The binder, an antibody Fv, covered a largely helical surface of 7,8-dihydroneopterin aldolase from Kordiimonadaceae. Acidic side chains lay there beside an aromatic ring, with strands and loops at the margins. No binding measurements enter this account; all structures and effects were predicted.

Target sequence: MADDDLNRATIVPLPARPGLRRVFVRNYTAQARIGVWDHEKQAPQPVRISVDLSVLENGPHHGDELDGVVCYQDVVDTIDFILAGGHIQLVETLAERIAEQTLCDRRVVSVRVMVEKTTAVDGADSVGVEIERHRRA

Starting binder: VH: QVQLVQSGAEVKKPGSSVKVSCKASGGEFSKGSRILSWVRQAPGQGLEWMGGILGITGLTNYAQKFQGRVTITADESTSTAYMELSSLRSEDTAVYYCARARRGLYMDVWGQGTTVTVSS VL: DIQMTQSPSSVSTSVGDRVTITCRASQDIIYKFAWYQQKPGKAPKLLIYDASKLMSGVPSRFSGSGSGTDFTLTISTLQPEDFATYYCQQGDVDENTFGGGTKVDIK

Co-folded model of the target and the binder:
Amino acid sequence: MADDDLNRATIVPLPARPGLRRVFVRNYTAQARIGVWDHEKQAPQPVRISVDLSVLENGPHHGDELDGVVCYQDVVDTIDFILAGGHIQLVETLAERIAEQTLCDRRVVSVRVMVEKTTAVDGADSVGVEIERHRRA
Amino acid sequence: QVQLVQSGAEVKKPGSSVKVSCKASGGEFSKGSRILSWVRQAPGQGLEWMGGILGITGLTNYAQKFQGRVTITADESTSTAYMELSSLRSEDTAVYYCARARRGLYMDVWGQGTTVTVSS
Amino acid sequence: DIQMTQSPSSVSTSVGDRVTITCRASQDIIYKFAWYQQKPGKAPKLLIYDASKLMSGVPSRFSGSGSGTDFTLTISTLQPEDFATYYCQQGDVDENTFGGGTKVDIK
């Protein structure tokens, strides 16, 4: 060993890490039964939903086949299914449900969800929440 | 090229339960997003949506009419969904269909149907 | 709940005729609306999604139109294989709801 070994630790190789792909839906508009106020409970209102996933890659592309990848249509289907499930009081609750459901896919490492009400506050383009959630170890 | 194959016909007594299976094959049952819905049709009647499941997560939506009597489950390892209807009555006699739904609505692939007859 | 009223409930008609089926919703349907065809003893078949878009393999004699509360399925020149029952469907933010069906019979 060289003189440097008297003053430093053994070099340990970093573990190999899989690549990540981002899959996203931006500004998906939908009608939602959402909100705590009486007028919100009587009719749906427009919402704008954005979802960004970080997804594990399993090496090269899957030969231009859908069945090997997480795709954005699956995210849209998940959003629509959650919205069809009845009234949700808080935009944060909707965001958490979308995050929770998308993280059930083990290939998804993290998700960022933004939910906006676009007509709730006069003068504001939108109001809402954005959350980020990671798969726990 | 997704295909949905359902379990066979059943004859049941009032007050009992029935569990119908729906196995997806071909185009692969998606773990992230595939929605399976259940629709029934009584003899000479129209179509009636019962509920659906988001296949990978097990999240369910049920029609209000069936809330409390229907349970929809999925087994991702076998690409199979199940619909169980309890406390059967004679008016539950129907053909029960499973279908893949896109965008929460558009049922573009249907099973062959399962006839359930409820009689004393 | 959104209620769907489909009319007529049945029609007797001849090959070559134009057939028009209507579906009226109790509230505005914003963007998720479909038409299905069902033949006796068979599962339904999706014909039209998003109110007016034909599924792959559906003949161009079928067309859908409408928005809001009023939707129409038209068969421009009826063929022998078109004798069936037709259902509309909606699924905005509520439960999926089908119309009562329209039976198209040979005269």

The prefixes H: and L: mark the binder's heavy and light chains, each numbered sequentially rather than by an antibody scheme. Unprefixed residues belong to the target. Each mutant was built on, and compared with, the current lead, initially the starting binder.

## Mutant 1

H:Leu54→Thr + L:Val93→Gln replaced a CDR-H2 leucine that rested on Thr78 and Phe81 and a CDR-L3 valine that lay against Gln31, Arg33 and Pro44. Carrying both, the binder was predicted to be impaired in binding and was dropped. H:Thr54 kept Phe81 and hydrogen-bonded to Gln101, while L:Gln93 lay on Phe81 and Ala84 instead of the valine's partners. Either loss of nonpolar packing could have been responsible.

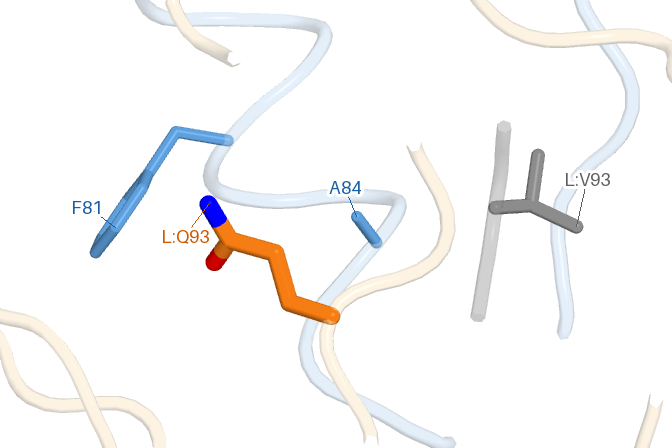
L:Val93→Gln near Phe81 and Ala84, with the old binder laid onto the new pose, the old side chain gray, the new one orange and target residues blue. Throughout, dashed lines are the polar contacts of just the one model drawn; the text follows the consensus of the predictions, so the two can differ.

## Mutant 2

L:Asp94→Gly removed a CDR-L3 carboxylate that formed a salt bridge with Arg33. This form was predicted to grip the target about as tightly, and the lead stood. The glycine only grazed Ala84, while H:Arg103 gained a salt bridge with Asp80. The Arg33 pairing may have been worth little, or the new one may have offset its loss.

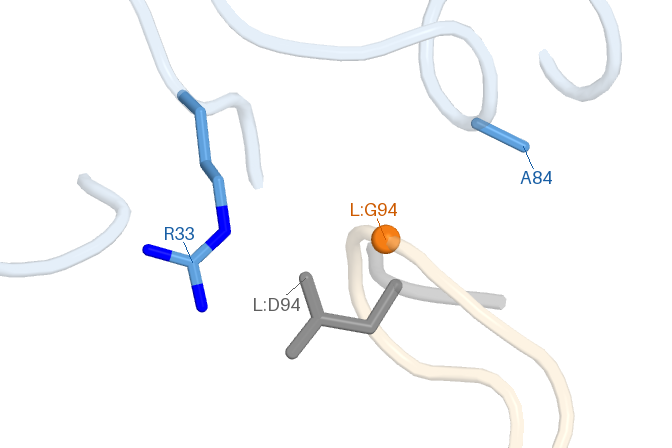
L:Asp94→Gly with Arg33 and Ala84.

## Mutant 3

H:Gly104→Arg altered a CDR-H3 position with no persistent target contact. The prediction pointed to an affinity gain, and the mutant became the current lead. The backbone of H:Arg104 hydrogen-bonded to Asp80, and neighboring H:Leu105 now packed against that residue too. Replacing a flexible glycine may have steadied the loop, and a positive charge plausibly suited the acidic helix, although the arginine formed no salt bridge.

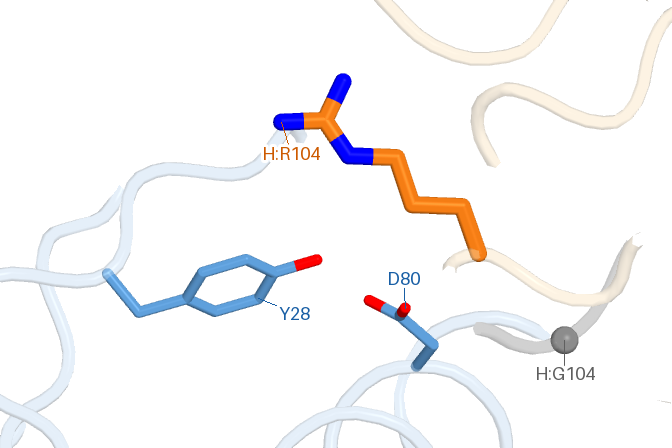
H:Gly104→Arg with Tyr28 and Asp80, the old binder laid onto the new pose.

## Mutant 4

H:Leu36→Ile + H:Thr57→Ser changed a CDR-H1 residue without steady target contact and a CDR-H2 threonine that hydrogen-bonded to Gln101 and packed on Gln101 and Cys104. The computed binding call was a gain, and both mutations entered the lead. H:Ser57 kept the hydrogen bond and the Cys104 contact, while H:Ile36 stayed clear of the target. No new contact explained the gain, and neither mutation could be credited alone.

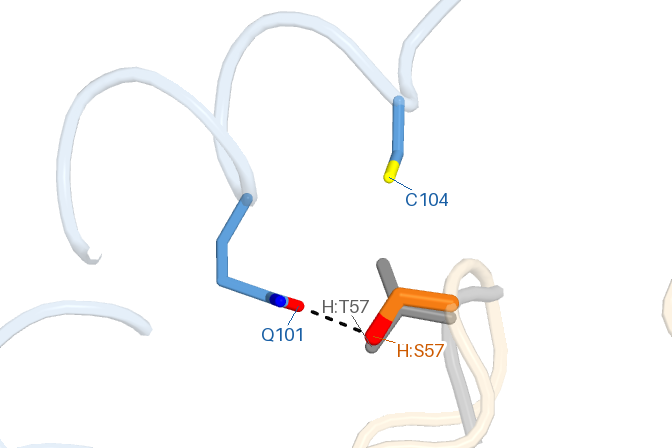
H:Thr57→Ser with Gln101 and Cys104.

## Mutant 5

H:Ser30→Phe + L:Asp94→Lys replaced a CDR-H1 serine whose backbone hydrogen-bonded to Arg107 and reversed the charge facing Arg33. Modeling suggested that the binder roughly retained its affinity, and the lead was kept. H:Phe30 made no lasting contact, and L:Lys94 merely brushed Ala84, Gly85 and Gly86. Both original interactions appeared dispensable, though rearrangements elsewhere, including a salt bridge from H:Arg34 to Asp74, may have compensated.

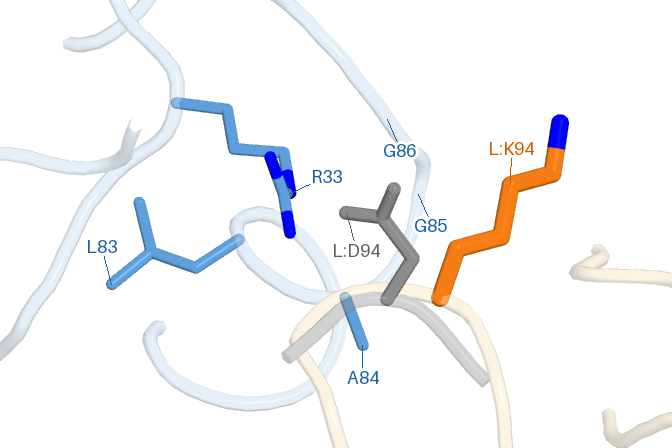
L:Asp94→Lys with Arg33, Leu83, Ala84, Gly85 and Gly86.

## Mutant 6

H:Leu59→Met + L:Asn96→Thr exchanged a CDR-H2 leucine lying on Phe81 and Gln101 and a CDR-L3 asparagine without steady contact. With this pair, predicted binding was essentially unchanged, and neither mutation was kept. H:Met59 preserved the leucine's contacts and also reached Ile82, L:Thr96 stayed off the target, and L:Tyr31 gained a hydrogen bond to Thr29. Methionine probably filled the same nonpolar role as leucine.

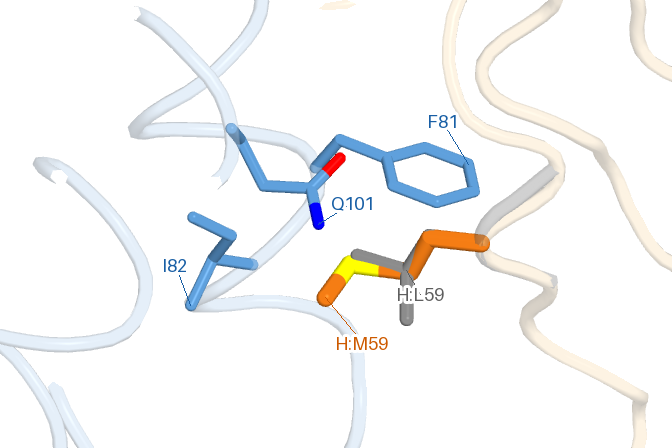
H:Leu59→Met with Phe81, Ile82 and Gln101.

## Mutant 7

H:Leu59→Met + H:Arg103→Val combined the same exchange over Phe81 and Gln101 with replacement of a CDR-H3 arginine that packed on Gln73 and hydrogen-bonded to Asp77 through its backbone. The modeled grip was about as tight as the lead's, and the pair was set aside. H:Met59 again reached Ile82, and H:Val103 reproduced both arginine contacts. Neither of those interactions required a charge, which likely explained the tolerance.

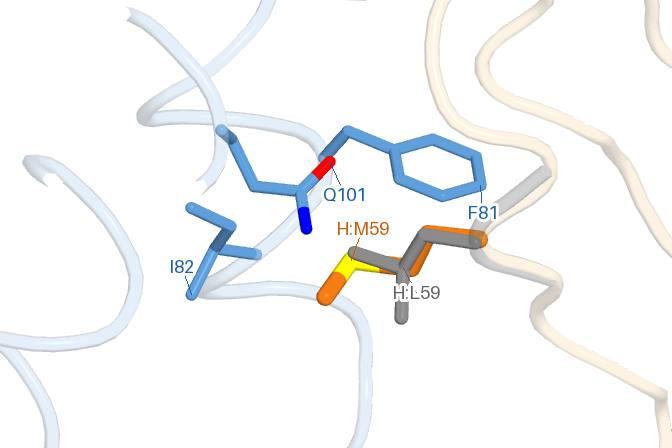
H:Leu59→Met, as modeled in this pair, with Phe81, Ile82 and Gln101.

## Mutant 8

H:Arg102→Leu + H:Leu105→Asp altered two CDR-H3 residues, an arginine salt-bridged to Asp74 and Asp77 and a leucine packed on Asp80 and Phe81. The prediction indicated an affinity loss, so the lead was retained. H:Leu102 scarcely reached Asp77 and H:Asp105 lost steady contact, although H:Arg104 gained a hydrogen bond to Tyr28. Removing a positive charge and adding a negative one beside an acidic helix was probably unfavorable, but the two effects were not separated.

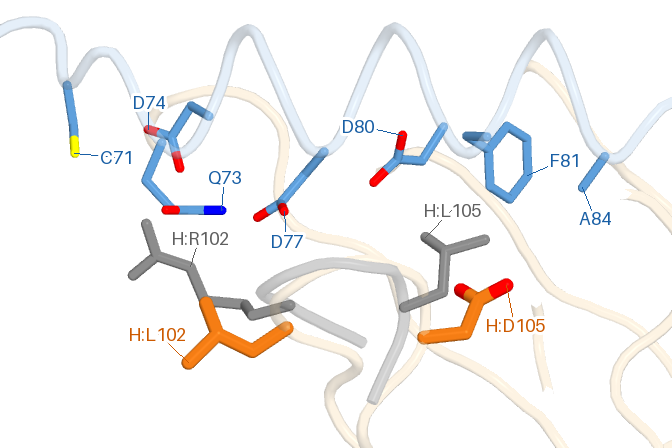
H:Arg102→Leu + H:Leu105→Asp with Cys71, Gln73, Asp74, Asp77, Asp80, Phe81 and Ala84.

## Mutant 9

H:Gly32→Pro + H:Leu105→Thr replaced a CDR-H1 glycine that grazed Asp74 and the leucine covering Asp80 and Phe81. The computed call was a loss of binding, and the pair was discarded. H:Pro32 packed on the target's Asp105, but H:Thr105 made no steady contact, and H:Asn61 lost its hydrogen bond to the Phe81 backbone. New packing by H:Arg103 and H:Arg104 apparently did not compensate. Threonine may have been too short and polar, or proline may have strained its loop.

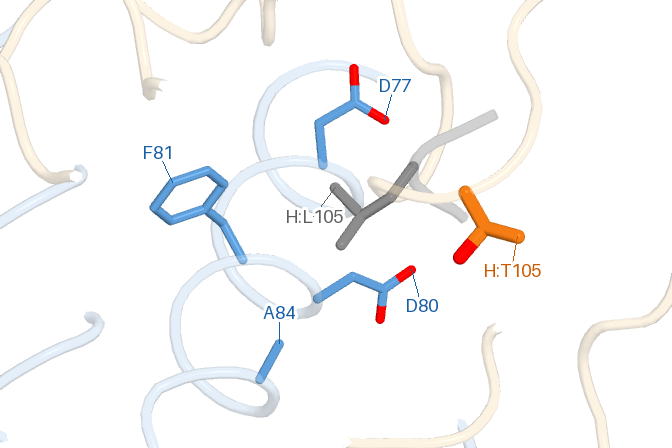
H:Leu105→Thr with Asp77, Asp80, Phe81 and Ala84.

## Mutant 10

H:Ser57→Asp + H:Asn61→Leu changed two polar CDR-H2 residues. The serine had hydrogen-bonded to Gln101 and touched Cys104, and the asparagine had packed on Phe81 and hydrogen-bonded to its backbone. Modeling suggested that the binder lost affinity, and the lead stood. H:Asp57 disengaged, H:Ile56 left Asp105, and H:Leu61 lay on Phe81, Ala84 and Gly85. The added packing seemingly could not replace the hydrogen bonds, and the acidic surroundings may have repelled the new aspartate.

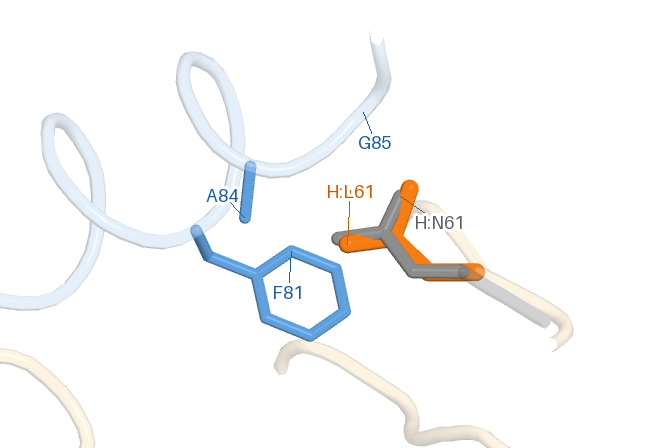
H:Asn61→Leu with Phe81, Ala84 and Gly85.

## Mutant 11

H:Ser57→Leu + L:Tyr31→Gln replaced the serine at Gln101 and Cys104 and a CDR-L1 tyrosine resting on Ala30 and Gln31. Carrying these mutations, the binder was predicted to bind less well and was not retained. H:Leu57 packed on Glu100, Gln101 and Cys104 without the hydrogen bond, and H:Ile56 again left Asp105. L:Gln31 kept the tyrosine's partners and hydrogen-bonded to the target's Gln31 backbone. Both replacements of H:Ser57 thus hinted that a small hydroxyl side chain fitted best, although losing the aromatic ring could also have mattered here.

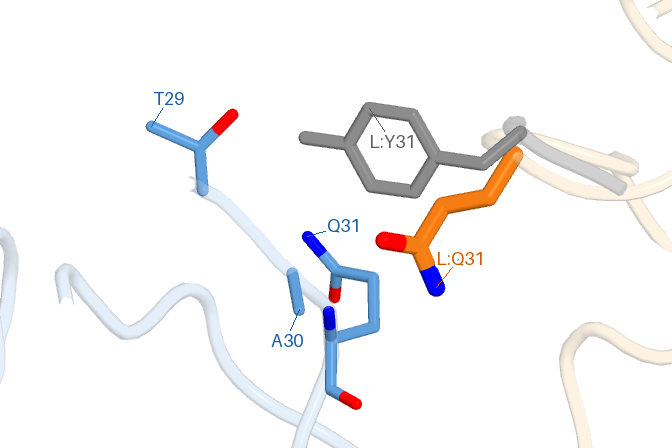
L:Tyr31→Gln with the target's Thr29, Ala30 and Gln31.

## Mutant 12

H:Leu105→Phe + L:Lys32→Val altered the leucine on Asp80 and Phe81 and a CDR-L1 lysine salt-bridged to Asp80. This form was expected to grip the target less tightly and was dropped. H:Phe105 packed on Phe81 and Ala84, while L:Val32 had no stable contact, so neither position engaged Asp80. Every replacement of H:Leu105 had lost that contact and accompanied weaker predicted binding, suggesting a need for leucine's shape, though each came with a second mutation.

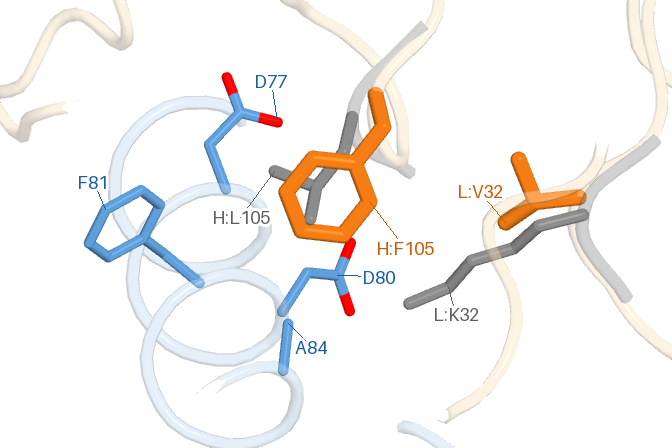
H:Leu105→Phe + L:Lys32→Val with Asp77, Asp80, Phe81 and Ala84.

## Mutant 13

H:Leu59→Met was made alone, at the position contacting Phe81 and Gln101. The prediction indicated little effect on affinity, and leucine was kept. Methionine once more added Ile82, and H:Arg104 packed on Tyr28. Together with mutants 6 and 7, this suggested that either nonpolar side chain covered the patch adequately.

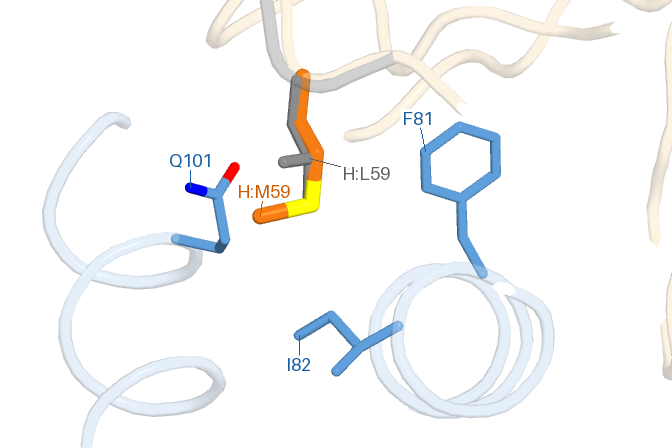
H:Leu59→Met alone, with Phe81, Ile82 and Gln101.

## Mutant 14

H:Arg103→Tyr placed an aromatic ring where arginine packed on Gln73 and made a backbone hydrogen bond to Asp77. The computed binding call was no appreciable change, and the lead stood. Tyrosine preserved both interactions, as valine had. The position seemed to contribute through its backbone and through packing that quite different side chains could supply.

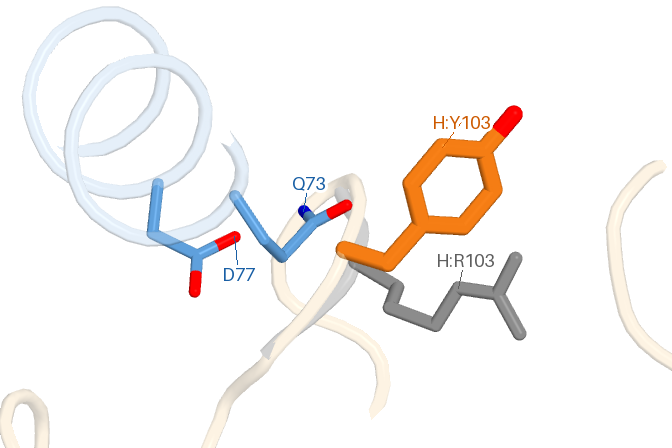
H:Arg103→Tyr with Gln73 and Asp77.

## Mutant 15

L:Asp94→Val put a nonpolar residue in place of the salt-bridge partner of Arg33. Modeling suggested that affinity was largely retained, and the mutation was not adopted. Valine only skimmed Ala84 and Gly85. With glycine and lysine also tolerated, the salt bridge probably contributed little, as is common for ion pairs exposed to water.

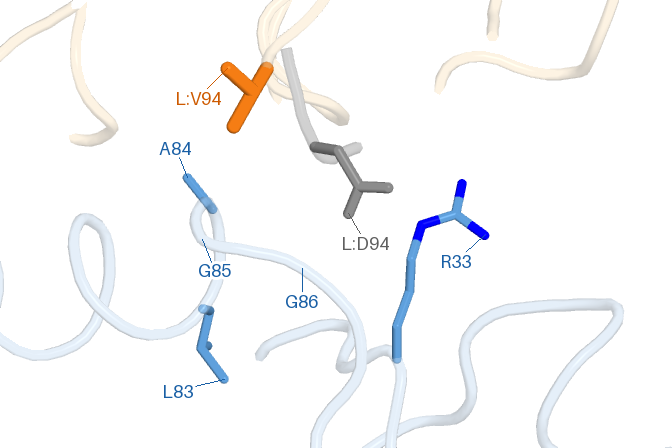
L:Asp94→Val with Arg33, Leu83, Ala84, Gly85 and Gly86.

## Mutant 16

H:Arg34→Lys shortened a CDR-H1 side chain that packed on Asp74, formed a salt bridge with Asp105 and lay close to the like-charged Arg107. Carrying lysine, the binder was essentially unchanged in predicted binding, and arginine was kept. H:Lys34 made only glancing contact with Asp74. The lost attraction to Asp105 may have been balanced by relief of repulsion from Arg107.

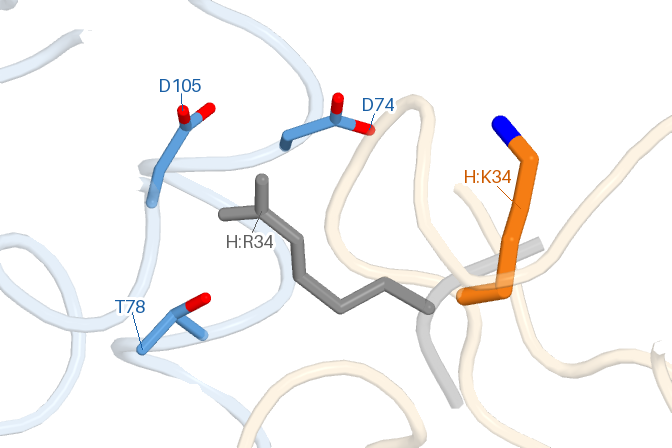
H:Arg34→Lys with Asp74, Thr78 and Asp105.

## The best design and the target's preferences

The best design was mutant 4, carrying H:Leu36→Ile + H:Thr57→Ser + H:Gly104→Arg. It was predicted to bind far better than the starting binder, and its interface was modeled with confidence.

Final binder: VH: QVQLVQSGAEVKKPGSSVKVSCKASGGEFSKGSRIISWVRQAPGQGLEWMGGILGISGLTNYAQKFQGRVTITADESTSTAYMELSSLRSEDTAVYYCARARRRLYMDVWGQGTTVTVSS VL: DIQMTQSPSSVSTSVGDRVTITCRASQDIIYKFAWYQQKPGKAPKLLIYDASKLMSGVPSRFSGSGSGTDFTLTISTLQPEDFATYYCQQGDVDENTFGGGTKVDIK

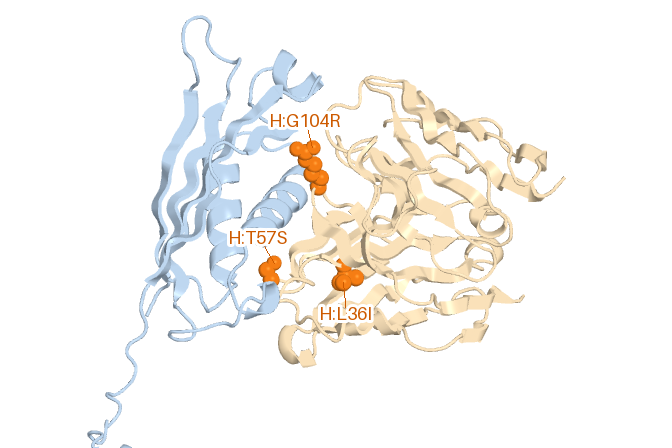
The whole final complex, with the target pale blue, the binder pale orange and side chains differing from the start shown as orange spheres.

The predictions favored a binder that met the acidic helix with positive charge and backbone hydrogen bonds. H:Arg102 paired with Asp74 and Asp77, L:Lys32 paired with Asp80, and the backbones of H:Arg103 and H:Arg104 bound Asp77 and Asp80, respectively. Arginine in place of glycine at H:104 was the only gain traced to a single mutation.

Around Phe81, the models favored aliphatic cover from H:Ile35, H:Leu54, H:Leu105 and either leucine or methionine at H:59, with H:Asn61 bonding to the target backbone. At Gln101 they favored a small hydroxyl side chain, H:Ser57, which arrived together with H:Ile36. H:103 and L:94 accepted varied chemistry, and H:34 accepted lysine.

The changes to avoid, all inferred from paired mutations, were removing the charges at H:102 or L:32, shrinking or enlarging H:Leu105, making H:54 or L:93 polar, adding carboxylates near the acidic surface, and trading the hydrogen bonds at H:57 or H:61 for bulk. Additional contacts alone did not reliably improve predicted binding.